Engineer: The target is a sigma factor from Eubacteriales, possibly a single domain of it: MGYSQSALVEGIKNKDVLAYEYMINKYTKTIYCLAYNILCQSLNREDIEECVSDVFLDAWVKINDFDQEKGNFRTWLLILTKCKALIYKRKKVLQMLLLSKD

The starting nanobody, numbered sequentially along its chain, is: QVQLVESGGGLVQPGGSLRLSCAASRSISRALRMGWYRQAPGKERESVASHFTGRLILYADSVKGRFTISRDNAKNTVYLQMNSLKPEDTAVYYCTTYEIEEFGWSWGQGTQVTVSS

Predicted starting complex, target first:
């Protein structure tokens, strides 16, 4: 079953579990590939997968920040992915600095 | 591909309880989603309970307050505690998972739950 973009966005706004599952099914490969490209030299696969999970949670929580009039949902998800991956990368750098001071 | 094996189904009276178990053939700690679907005869499958990466749990409206999903990552098992069962809960219950490693869904063979006096 397919969702139009507007039906998917409305389902996420209404906290419909089927919309969340559809989003995961449709976008996980795309999001994983971008997160992997940003993080693969810094983090292991388990951490990259956690980043992907956080992106979907961010989309769920922050859906009211998405403006369908100004962009498409796929692009918005990729923006969330890049932001989250950079946070993960900075967190790893800080962890390594703290361990090296000991 | 992960293999999923459900157990715990059976016949129960209205108002009764059952606990379903789903054993996975490998670690489920990083599955994006583990959960349960059900399908009654002549009806479409519906999502019942979903446990997303241990942080978000969502239930169908028809089971909220009666069903509880949980995970035991050490045993690679997800559970569905079903309380206050009603005849409309009669269905085949399927364990389902989504894993990034496969970019796809896996389904168990299902376990029958029948709620009847």
């Amino acid at each position: 079953m397919g969702y139009s973009q507007s039906a998917l966005v409305e389902g996420i706004k209404n906290k419909d579990v089927l919309a969340y599952e559809y989003m995961i099914n449709k976008y996980t490969k795309t999001i994983y590939c971008l997160a992997y490209n940003i993080l693969c030299q810094s983090l292991n696969r388990e951490d990259i997968e956690e980043c992907v999970s956080d992106v979907f949670l961010d989309a769920w929580v922050k859906i009211n920040d998405f403006d369908q009039e100004k962009g498409n949902f796929r692009t918005w998800l990729l923006i969330l992915t890049k932001c989250k991956a950079l946070i993960y990368k900075r967190k790893k750098v800080l962890q390594m600095l703290l361990l090296s001071k000991d | 591909q992960v293999q999923l094996v459900e157990s715990g189904g059976g016949l129960v009276q209205p108002g009764g309880s059952l606990r379903l178990s789903c054993a996975a053939s490998r670690s489920i700690s990083r599955a994006l989603r583990m959960g349960w679907y059900r399908q009654a005869p002549g009806k479409e499958r519906e999502s019942v309970a979903s446990h997303f990466t241990g942080r978000l749990i969502l239930y169908a409206d028809s089971v909220k307050g009666r069903f509880t999903i949980s995970r035991d990552n050490a045993k690679n098992t997800v559970y569905l505690q079903m309380n206050s069962l009603k005849p409309e809960d009669t269905a085949v219950y399927y364990c389902t998972t989504y894993e990034i490693e496969e970019f796809g869904w896996s389904w168990g063979q299902g376990t029958q739950v029948t709620v009847s006096s």

Analyst: All structures and effects here are computed, and none has been confirmed by experiment.

Engineer: What does p.Arg30Gln + p.Arg55Thr + p.Tyr98Lys + p.Phe103Ala do to the starting template?

Analyst: In the binder, CDR1 Arg30 forms a salt bridge with target Glu49, and CDR2 Arg55 has no stable partner. In CDR3, Tyr98 rests on target Ile24 and Thr28, and Phe103 on target Thr28, Lys29 and Tyr32. Predicted binding is greatly reduced, and no reliable pose emerges. Stripping both rings from the target's helical surface is a plausible cause.

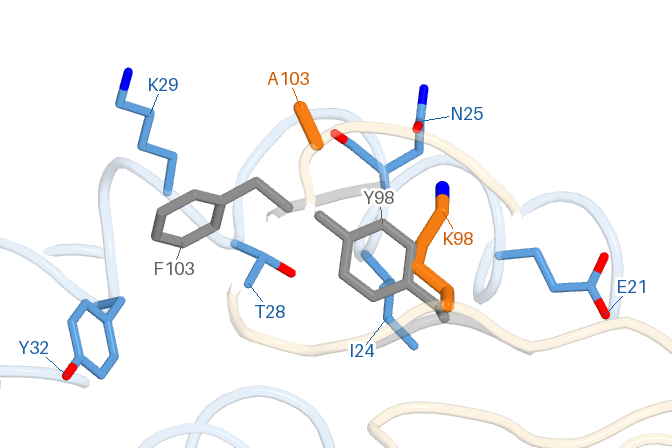
Swaps p.Tyr98Lys + p.Phe103Ala are overlaid on the template's pose near target Ile24, Thr28 and Tyr32, with old side chains gray, new ones orange and target residues blue. Here and below, any dashes link polar atoms that lie close in one sampled model; the text follows the consensus of the predictions, so the two can differ.

Engineer: How about p.Tyr98Arg + p.Ile100Val + p.Phe103Gly + p.Trp105Phe?

Analyst: All lie in CDR3. Beside those rings, binder Ile100 nestles among target Thr28, Tyr32, Glu49 and Val52, while binder Trp105 hydrogen-bonds to target Asn25. The variant is predicted to destabilize the complex severely. Its placement is uncertain, probably because the loop gives up so much hydrophobic surface.

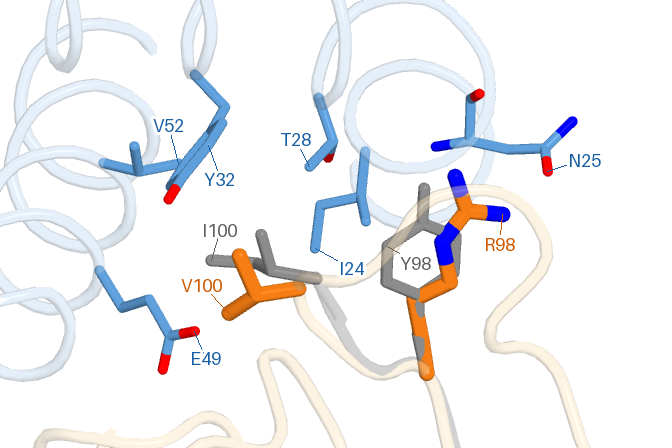
Swaps p.Ile100Val + p.Tyr98Arg are overlaid on the template's pose near target Ile24, Thr28, Tyr32 and Val52.

Engineer: And p.Phe52His + p.Tyr98Phe?

Analyst: Binder Phe52, in CDR2, covers target Val17, Tyr20, Glu21 and Ile24, and Tyr98 lies against target Ile24 and Thr28. This is a poorer predicted binder. Phe98 keeps its predecessor's partners and adds target Asn25, but His52 retains only target Tyr20. A polar ring may suit that largely hydrophobic patch less well, though neither swap is isolated.

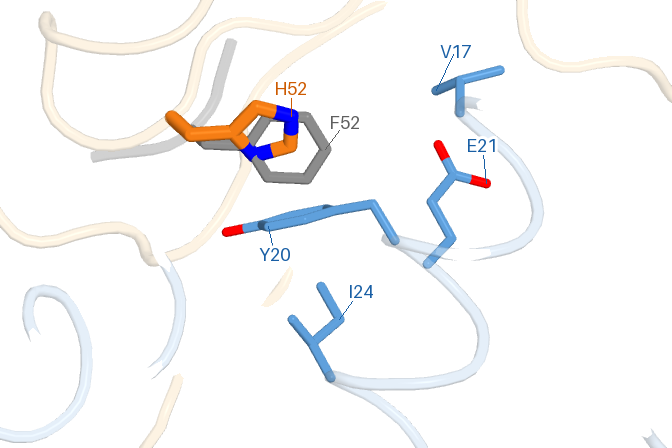
Swap p.Phe52His is shown with target Val17, Tyr20, Glu21 and Ile24.

Engineer: What happens with p.Ser50Pro + p.Arg55Gln + p.Tyr98Gly + p.Ile100Thr?

Analyst: Binder Ser50 hydrogen-bonds to target Glu21, Arg55 has no steady partner, and Tyr98 and Ile100 both press on target Thr28. Predicted binding is sharply reduced, with no dependable pose. Proline could distort the binder's strand, while glycine and threonine offer less nonpolar surface.

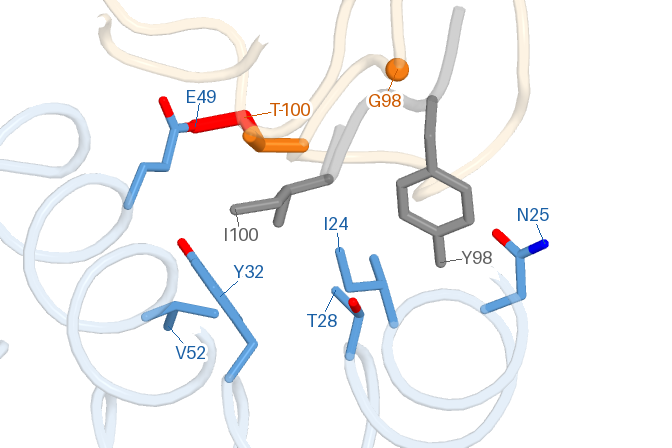
Swaps p.Ile100Thr + p.Tyr98Gly are shown near target Ile24, Thr28, Tyr32 and Val52.

Engineer: Where does p.Arg30Asn + p.Glu101Ser + p.Phe103Pro lead?

Analyst: Binder Arg30 touches target Glu46 and pairs with Glu49, CDR3 Glu101 grazes target Arg45, and Phe103 spans target Thr28, Lys29 and Tyr32. The combination is predicted to destabilize the complex. Ser101 gains hydrogen bonds to target Arg45 and Glu49, but Asn30 hardly reaches the glutamates and Pro103 keeps only target Lys29. The lost ring packing may outweigh the new bonds.

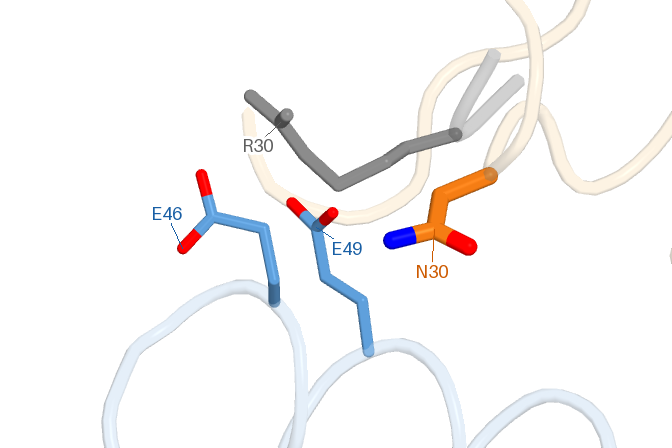
Swap p.Arg30Asn is shown with target Glu46 and Glu49.

Engineer: What about p.Leu56Ile + p.Tyr98Arg + p.Trp105Phe?

Analyst: CDR2 Leu56 leans on target Tyr20 and Trp60, Tyr98 on target Ile24 and Thr28, and Trp105 on target Glu21 and Asn25. The result is a much poorer predicted binder that finds no convincing position. Arginine would bring charge against target Ile24, and phenylalanine cannot donate tryptophan's hydrogen bond; either could matter.

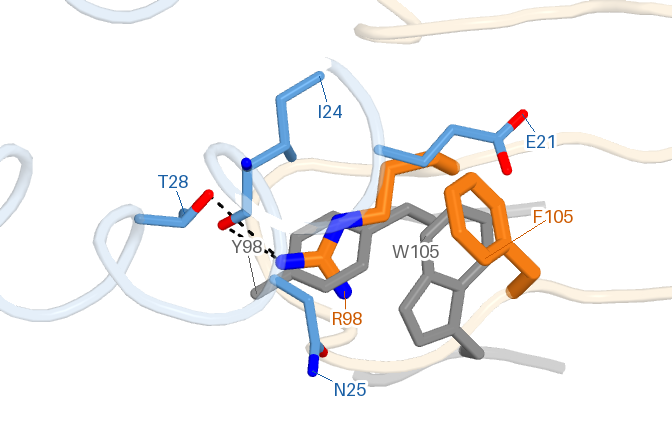
Swaps p.Tyr98Arg + p.Trp105Phe are shown near target Glu21, Ile24, Asn25 and Thr28.

Engineer: How does p.Arg33Lys + p.Tyr98Trp fare?

Analyst: CDR1 Arg33 makes a salt bridge to target Glu21, while Tyr98 contacts target Ile24 and Thr28. Predicted binding is greatly reduced. Lys33 preserves the bridge, and Trp98 keeps the packing and hydrogen-bonds to target Asn25, which binder Trp105 stops doing. The larger ring may disturb its neighbor, but these contacts hardly explain so large a drop.

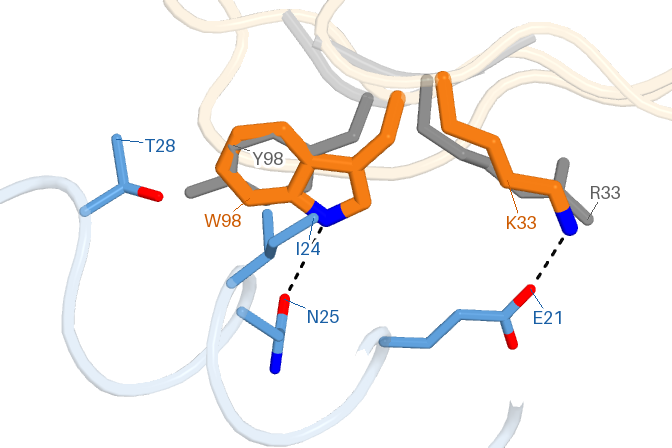
Swaps p.Tyr98Trp + p.Arg33Lys are shown with target Glu21, Ile24, Asn25 and Thr28.

Engineer: And p.Arg30Tyr + p.Phe52Ser + p.Thr53Ser + p.Tyr98Leu?

Analyst: Binder Arg30 pairs with target Glu49, CDR2 Thr53 hydrogen-bonds to target Ser53, and the Phe52 and Tyr98 rings share target Ile24. These swaps are predicted to destabilize the complex strongly, leaving the pose unresolved. Reduced cover on both sides of target Ile24 may be responsible.

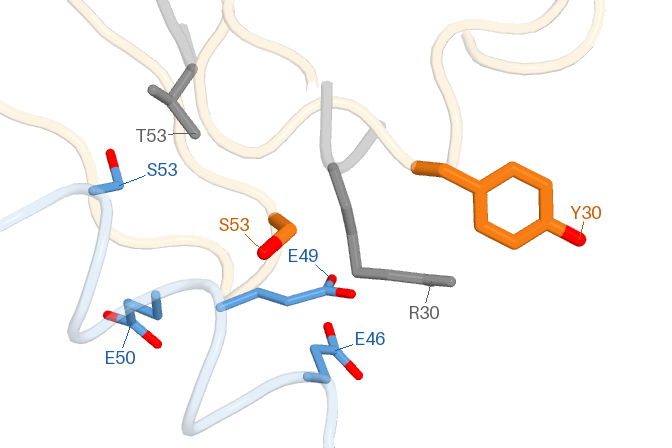
Swaps p.Arg30Tyr + p.Thr53Ser are shown near target Glu46, Glu49, Glu50 and Ser53.

Engineer: What comes of p.Leu32Tyr + p.Phe52Ile + p.Ile100Arg + p.Phe103Leu?

Analyst: CDR1 Leu32 sits among target Thr28, Ser53 and Phe56. Binder Phe52 covers the patch around target Tyr20, and Ile100 and Phe103 meet target Tyr32. This is a far poorer predicted binder, without a trustworthy pose. Tyrosine and arginine may be too long for sites that hold compact aliphatic side chains.

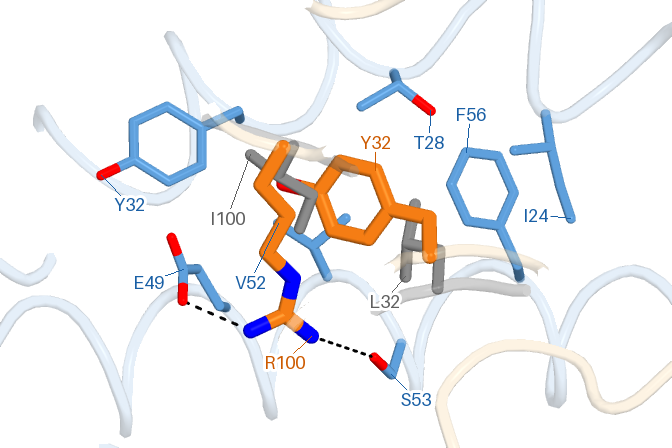
Swaps p.Leu32Tyr + p.Ile100Arg are shown near target Thr28, Tyr32, Val52 and Phe56.

Engineer: What does p.Leu32Gln + p.Tyr98Arg give?

Analyst: Both original binder residues touch target Thr28, with Leu32 also reaching target Phe56 and Tyr98 target Ile24. Predicted binding is heavily reduced, and the nanobody has no settled placement. Burying polar groups against this mostly nonpolar surface probably costs hydration with little in return.

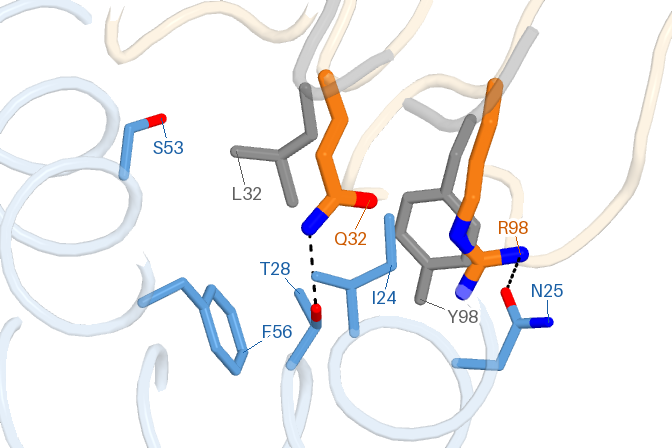
Swaps p.Leu32Gln + p.Tyr98Arg are shown near target Ile24, Thr28, Ser53 and Phe56.

Engineer: And p.Arg30Lys + p.Ser50Arg + p.Phe103Ile?

Analyst: Binder Arg30 bridges to target Glu49, Ser50 bonds to target Glu21, and Phe103 lies across target Thr28, Lys29 and Tyr32. The variant is predicted to destabilize the complex greatly, and its pose is unreliable. Lysine keeps the charge, so crowding by Arg50 or loss of the ring seems the likelier cause.

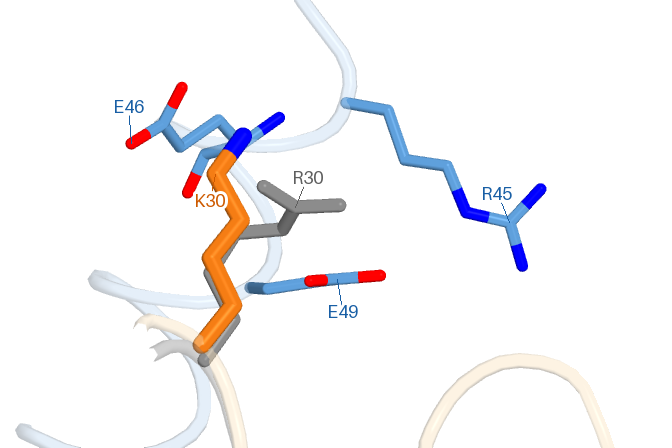
Swap p.Arg30Lys is overlaid on the template's pose near target Arg45, Glu46 and Glu49.

Engineer: How about p.Arg33Ser + p.Glu101Ser?

Analyst: Binder Arg33 holds its salt bridge to target Glu21, and Glu101 only brushes target Arg45. Predicted binding is improved, so this becomes the template. Ser33 just skims target Ile24, while Ser101 forms a backbone hydrogen bond with target Arg45. Binder Leu32 shifts from target Thr28 to Ile24, and Arg55 reaches target Leu57, although Arg30 loses its salt bridge and Ser50 its hydrogen bond. Removing a negative charge near target Glu49 may help, but the swaps' contributions cannot be separated.

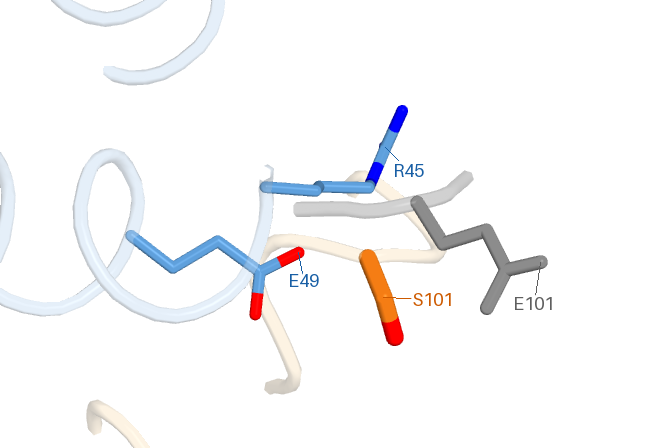
Swap p.Glu101Ser is shown with target Arg45 and Glu49.

Engineer: On that template, what does p.Arg30Trp + p.Leu32Trp + p.Leu58Val + p.Phe103Leu do?

Analyst: Binder Arg30 now rests on target Glu46, Leu32 on target Ile24, Ser53 and Phe56, and CDR2 Leu58 on target Lys15, Val17 and Tyr20. Phe103 keeps its earlier partners. This is a much poorer predicted binder. Trp30 finds no lasting contact, Trp32 makes only glancing ones, Val58 keeps just target Val17, and Leu103 just target Lys29. Tryptophan seems too bulky for the leucine's site, and packing thins elsewhere too.

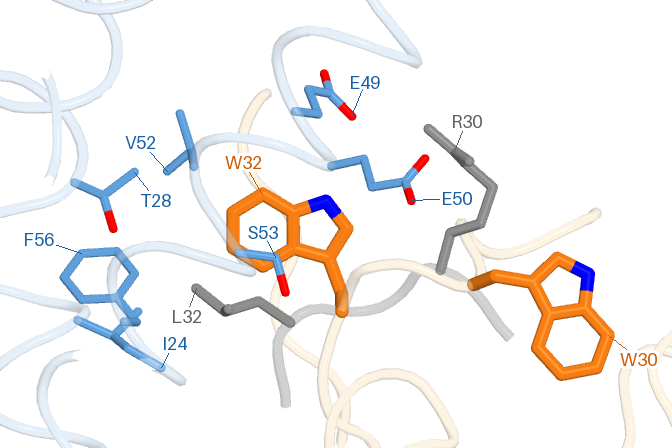
Swaps p.Leu32Trp + p.Arg30Trp are shown with target Ile24, Glu49, Ser53 and Phe56.

Engineer: What about p.Arg30Asn + p.Phe52Leu + p.Thr53Ala + p.Leu58Asn?

Analyst: Binder Arg30 touches target Glu46, Phe52 target Tyr20, Ile24 and Phe56, Thr53 target Ser53, and Leu58 target Lys15, Val17 and Tyr20. The set is predicted to stabilize the complex and is carried forward as the template. Asn30 hydrogen-bonds to the backbone of target Glu46, Leu52 covers target Val17 and Tyr20, and Asn58 retains target Val17. Ala53 touches target Leu57 and bonds through its backbone to target Tyr20 and Ser53. Binder Leu32 also gains a backbone bond to target Tyr20, suggesting that smaller side chains let the loops settle closer. Asn30 appeared earlier in a poorer predicted binder, so context evidently matters.

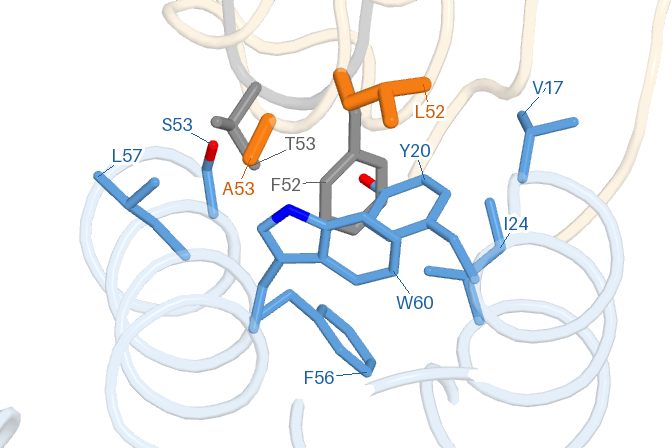
Swaps p.Phe52Leu + p.Thr53Ala are shown with target Val17, Tyr20, Ser53 and Leu57.

Engineer: And p.Asn30Asp + p.Ser33Gly + p.Asn58Leu + p.Phe103Pro?

Analyst: Binder Asn30 bonds to target Glu46 and lies against Glu49 and Glu50. Ser33 grazes target Tyr20 and Ile24, Asn58 meets target Val17, and Phe103 spans target Thr28, Lys29 and Tyr32. Predicted binding is sharply reduced. Asp30 puts a negative charge beside target Glu49, Gly33 loses touch, Leu58 moves to target Trp60, and Pro103 again keeps only target Lys29. Repulsion and lost packing probably add up.

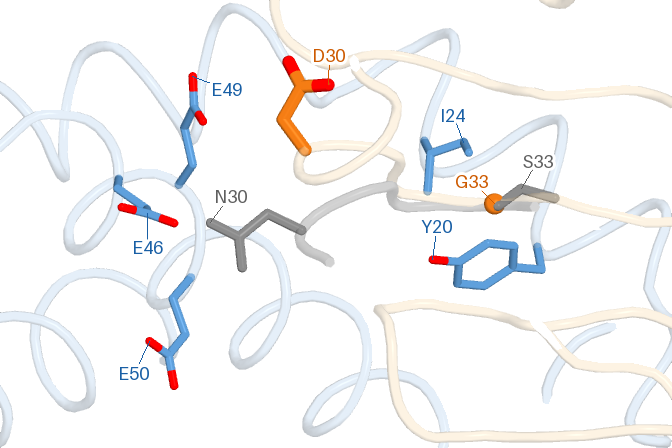
Swaps p.Asn30Asp + p.Ser33Gly are shown with target Tyr20, Ile24, Glu46 and Glu49.

Engineer: How does p.Leu32Asn + p.Tyr98Asp compare?

Analyst: Binder Leu32 now packs against target Ile24, Thr28, Ser53 and Phe56, and Tyr98 shares the first two. The pair is predicted to destabilize the complex severely, with no credible pose. Short polar side chains probably cannot replace that hydrophobic contact.

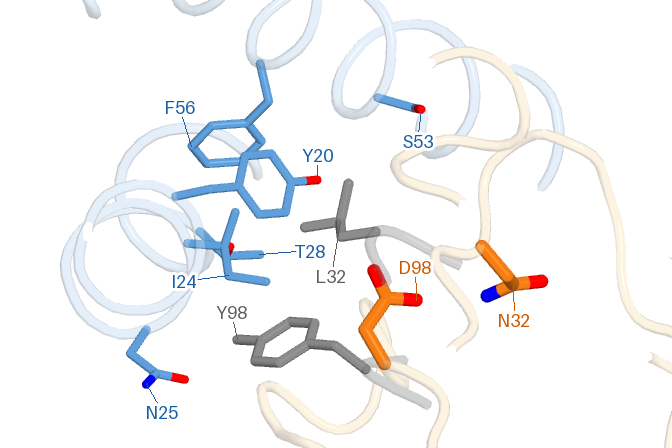
Swaps p.Leu32Asn + p.Tyr98Asp are overlaid on the template's pose near target Ile24, Thr28 and Phe56.

Engineer: What happens with p.Ser29Arg + p.Leu56Ile + p.Glu99Leu?

Analyst: CDR1 Ser29 and CDR3 Glu99 have no steady partners, while binder Leu56 lies on target Leu57 and Trp60. The variant is a better predicted binder and becomes the template. Arg29 forms salt bridges with target Glu46 and Glu50, Ile56 keeps leucine's partners, and Leu99 stays clear of the target. Charge pairing is the most visible explanation, though no swap is isolated.

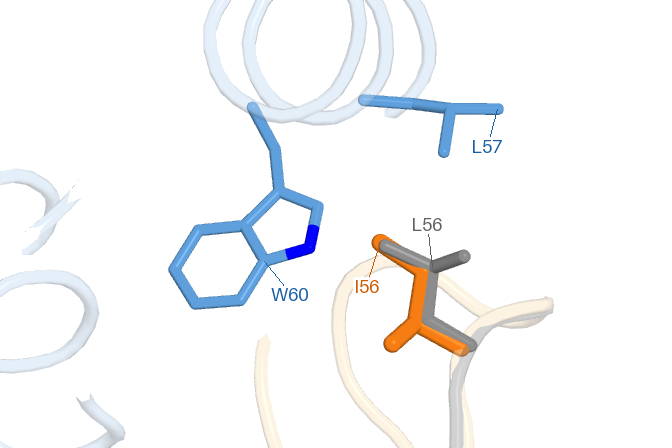
Swap p.Leu56Ile is shown with target Leu57 and Trp60.

Engineer: Which design is best overall?

Analyst: That template, a far better predicted binder than the start, with a confidently modelled interface: QVQLVESGGGLVQPGGSLRLSCAASRSIRNALSMGWYRQAPGKERESVASHLAGRIINYADSVKGRFTISRDNAKNTVYLQMNSLKPEDTAVYYCTTYLISEFGWSWGQGTQVTVSS

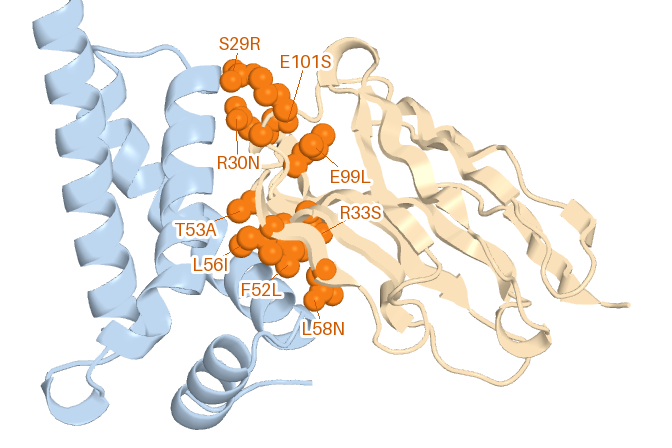
The final complex shows the target in pale blue, the binder in pale orange and side chains that differ from the start as orange spheres.

Engineer: So what does this target want from a binder?

Analyst: The predictions favor hydrophobic cover over target Ile24, Thr28, Tyr32, Val52 and Phe56, supplied by compact binder Leu32 and Ile100 and aromatic Tyr98 and Phe103. Binder Trp105 adds a hydrogen bond to target Asn25, and framework Tyr37 one to target Glu21. Every variant altering binder position 32, 98, 100, 103 or 105 has reduced predicted binding, though always alongside other swaps.

In CDR2, they favor aliphatic Leu52 against target Val17 and Tyr20, small Ala53 with its backbone bonds, and Ile56 against target Leu57 and Trp60, with Arg55 pairing with target Asp54. Near target Glu46, Glu49 and Glu50, positive or neutral polar binder residues such as Arg29, Asn30 and Ser101 fit well. They argue against negative charge beside those glutamates, polar or bulky replacements for binder Leu32, and removing the CDR3 rings.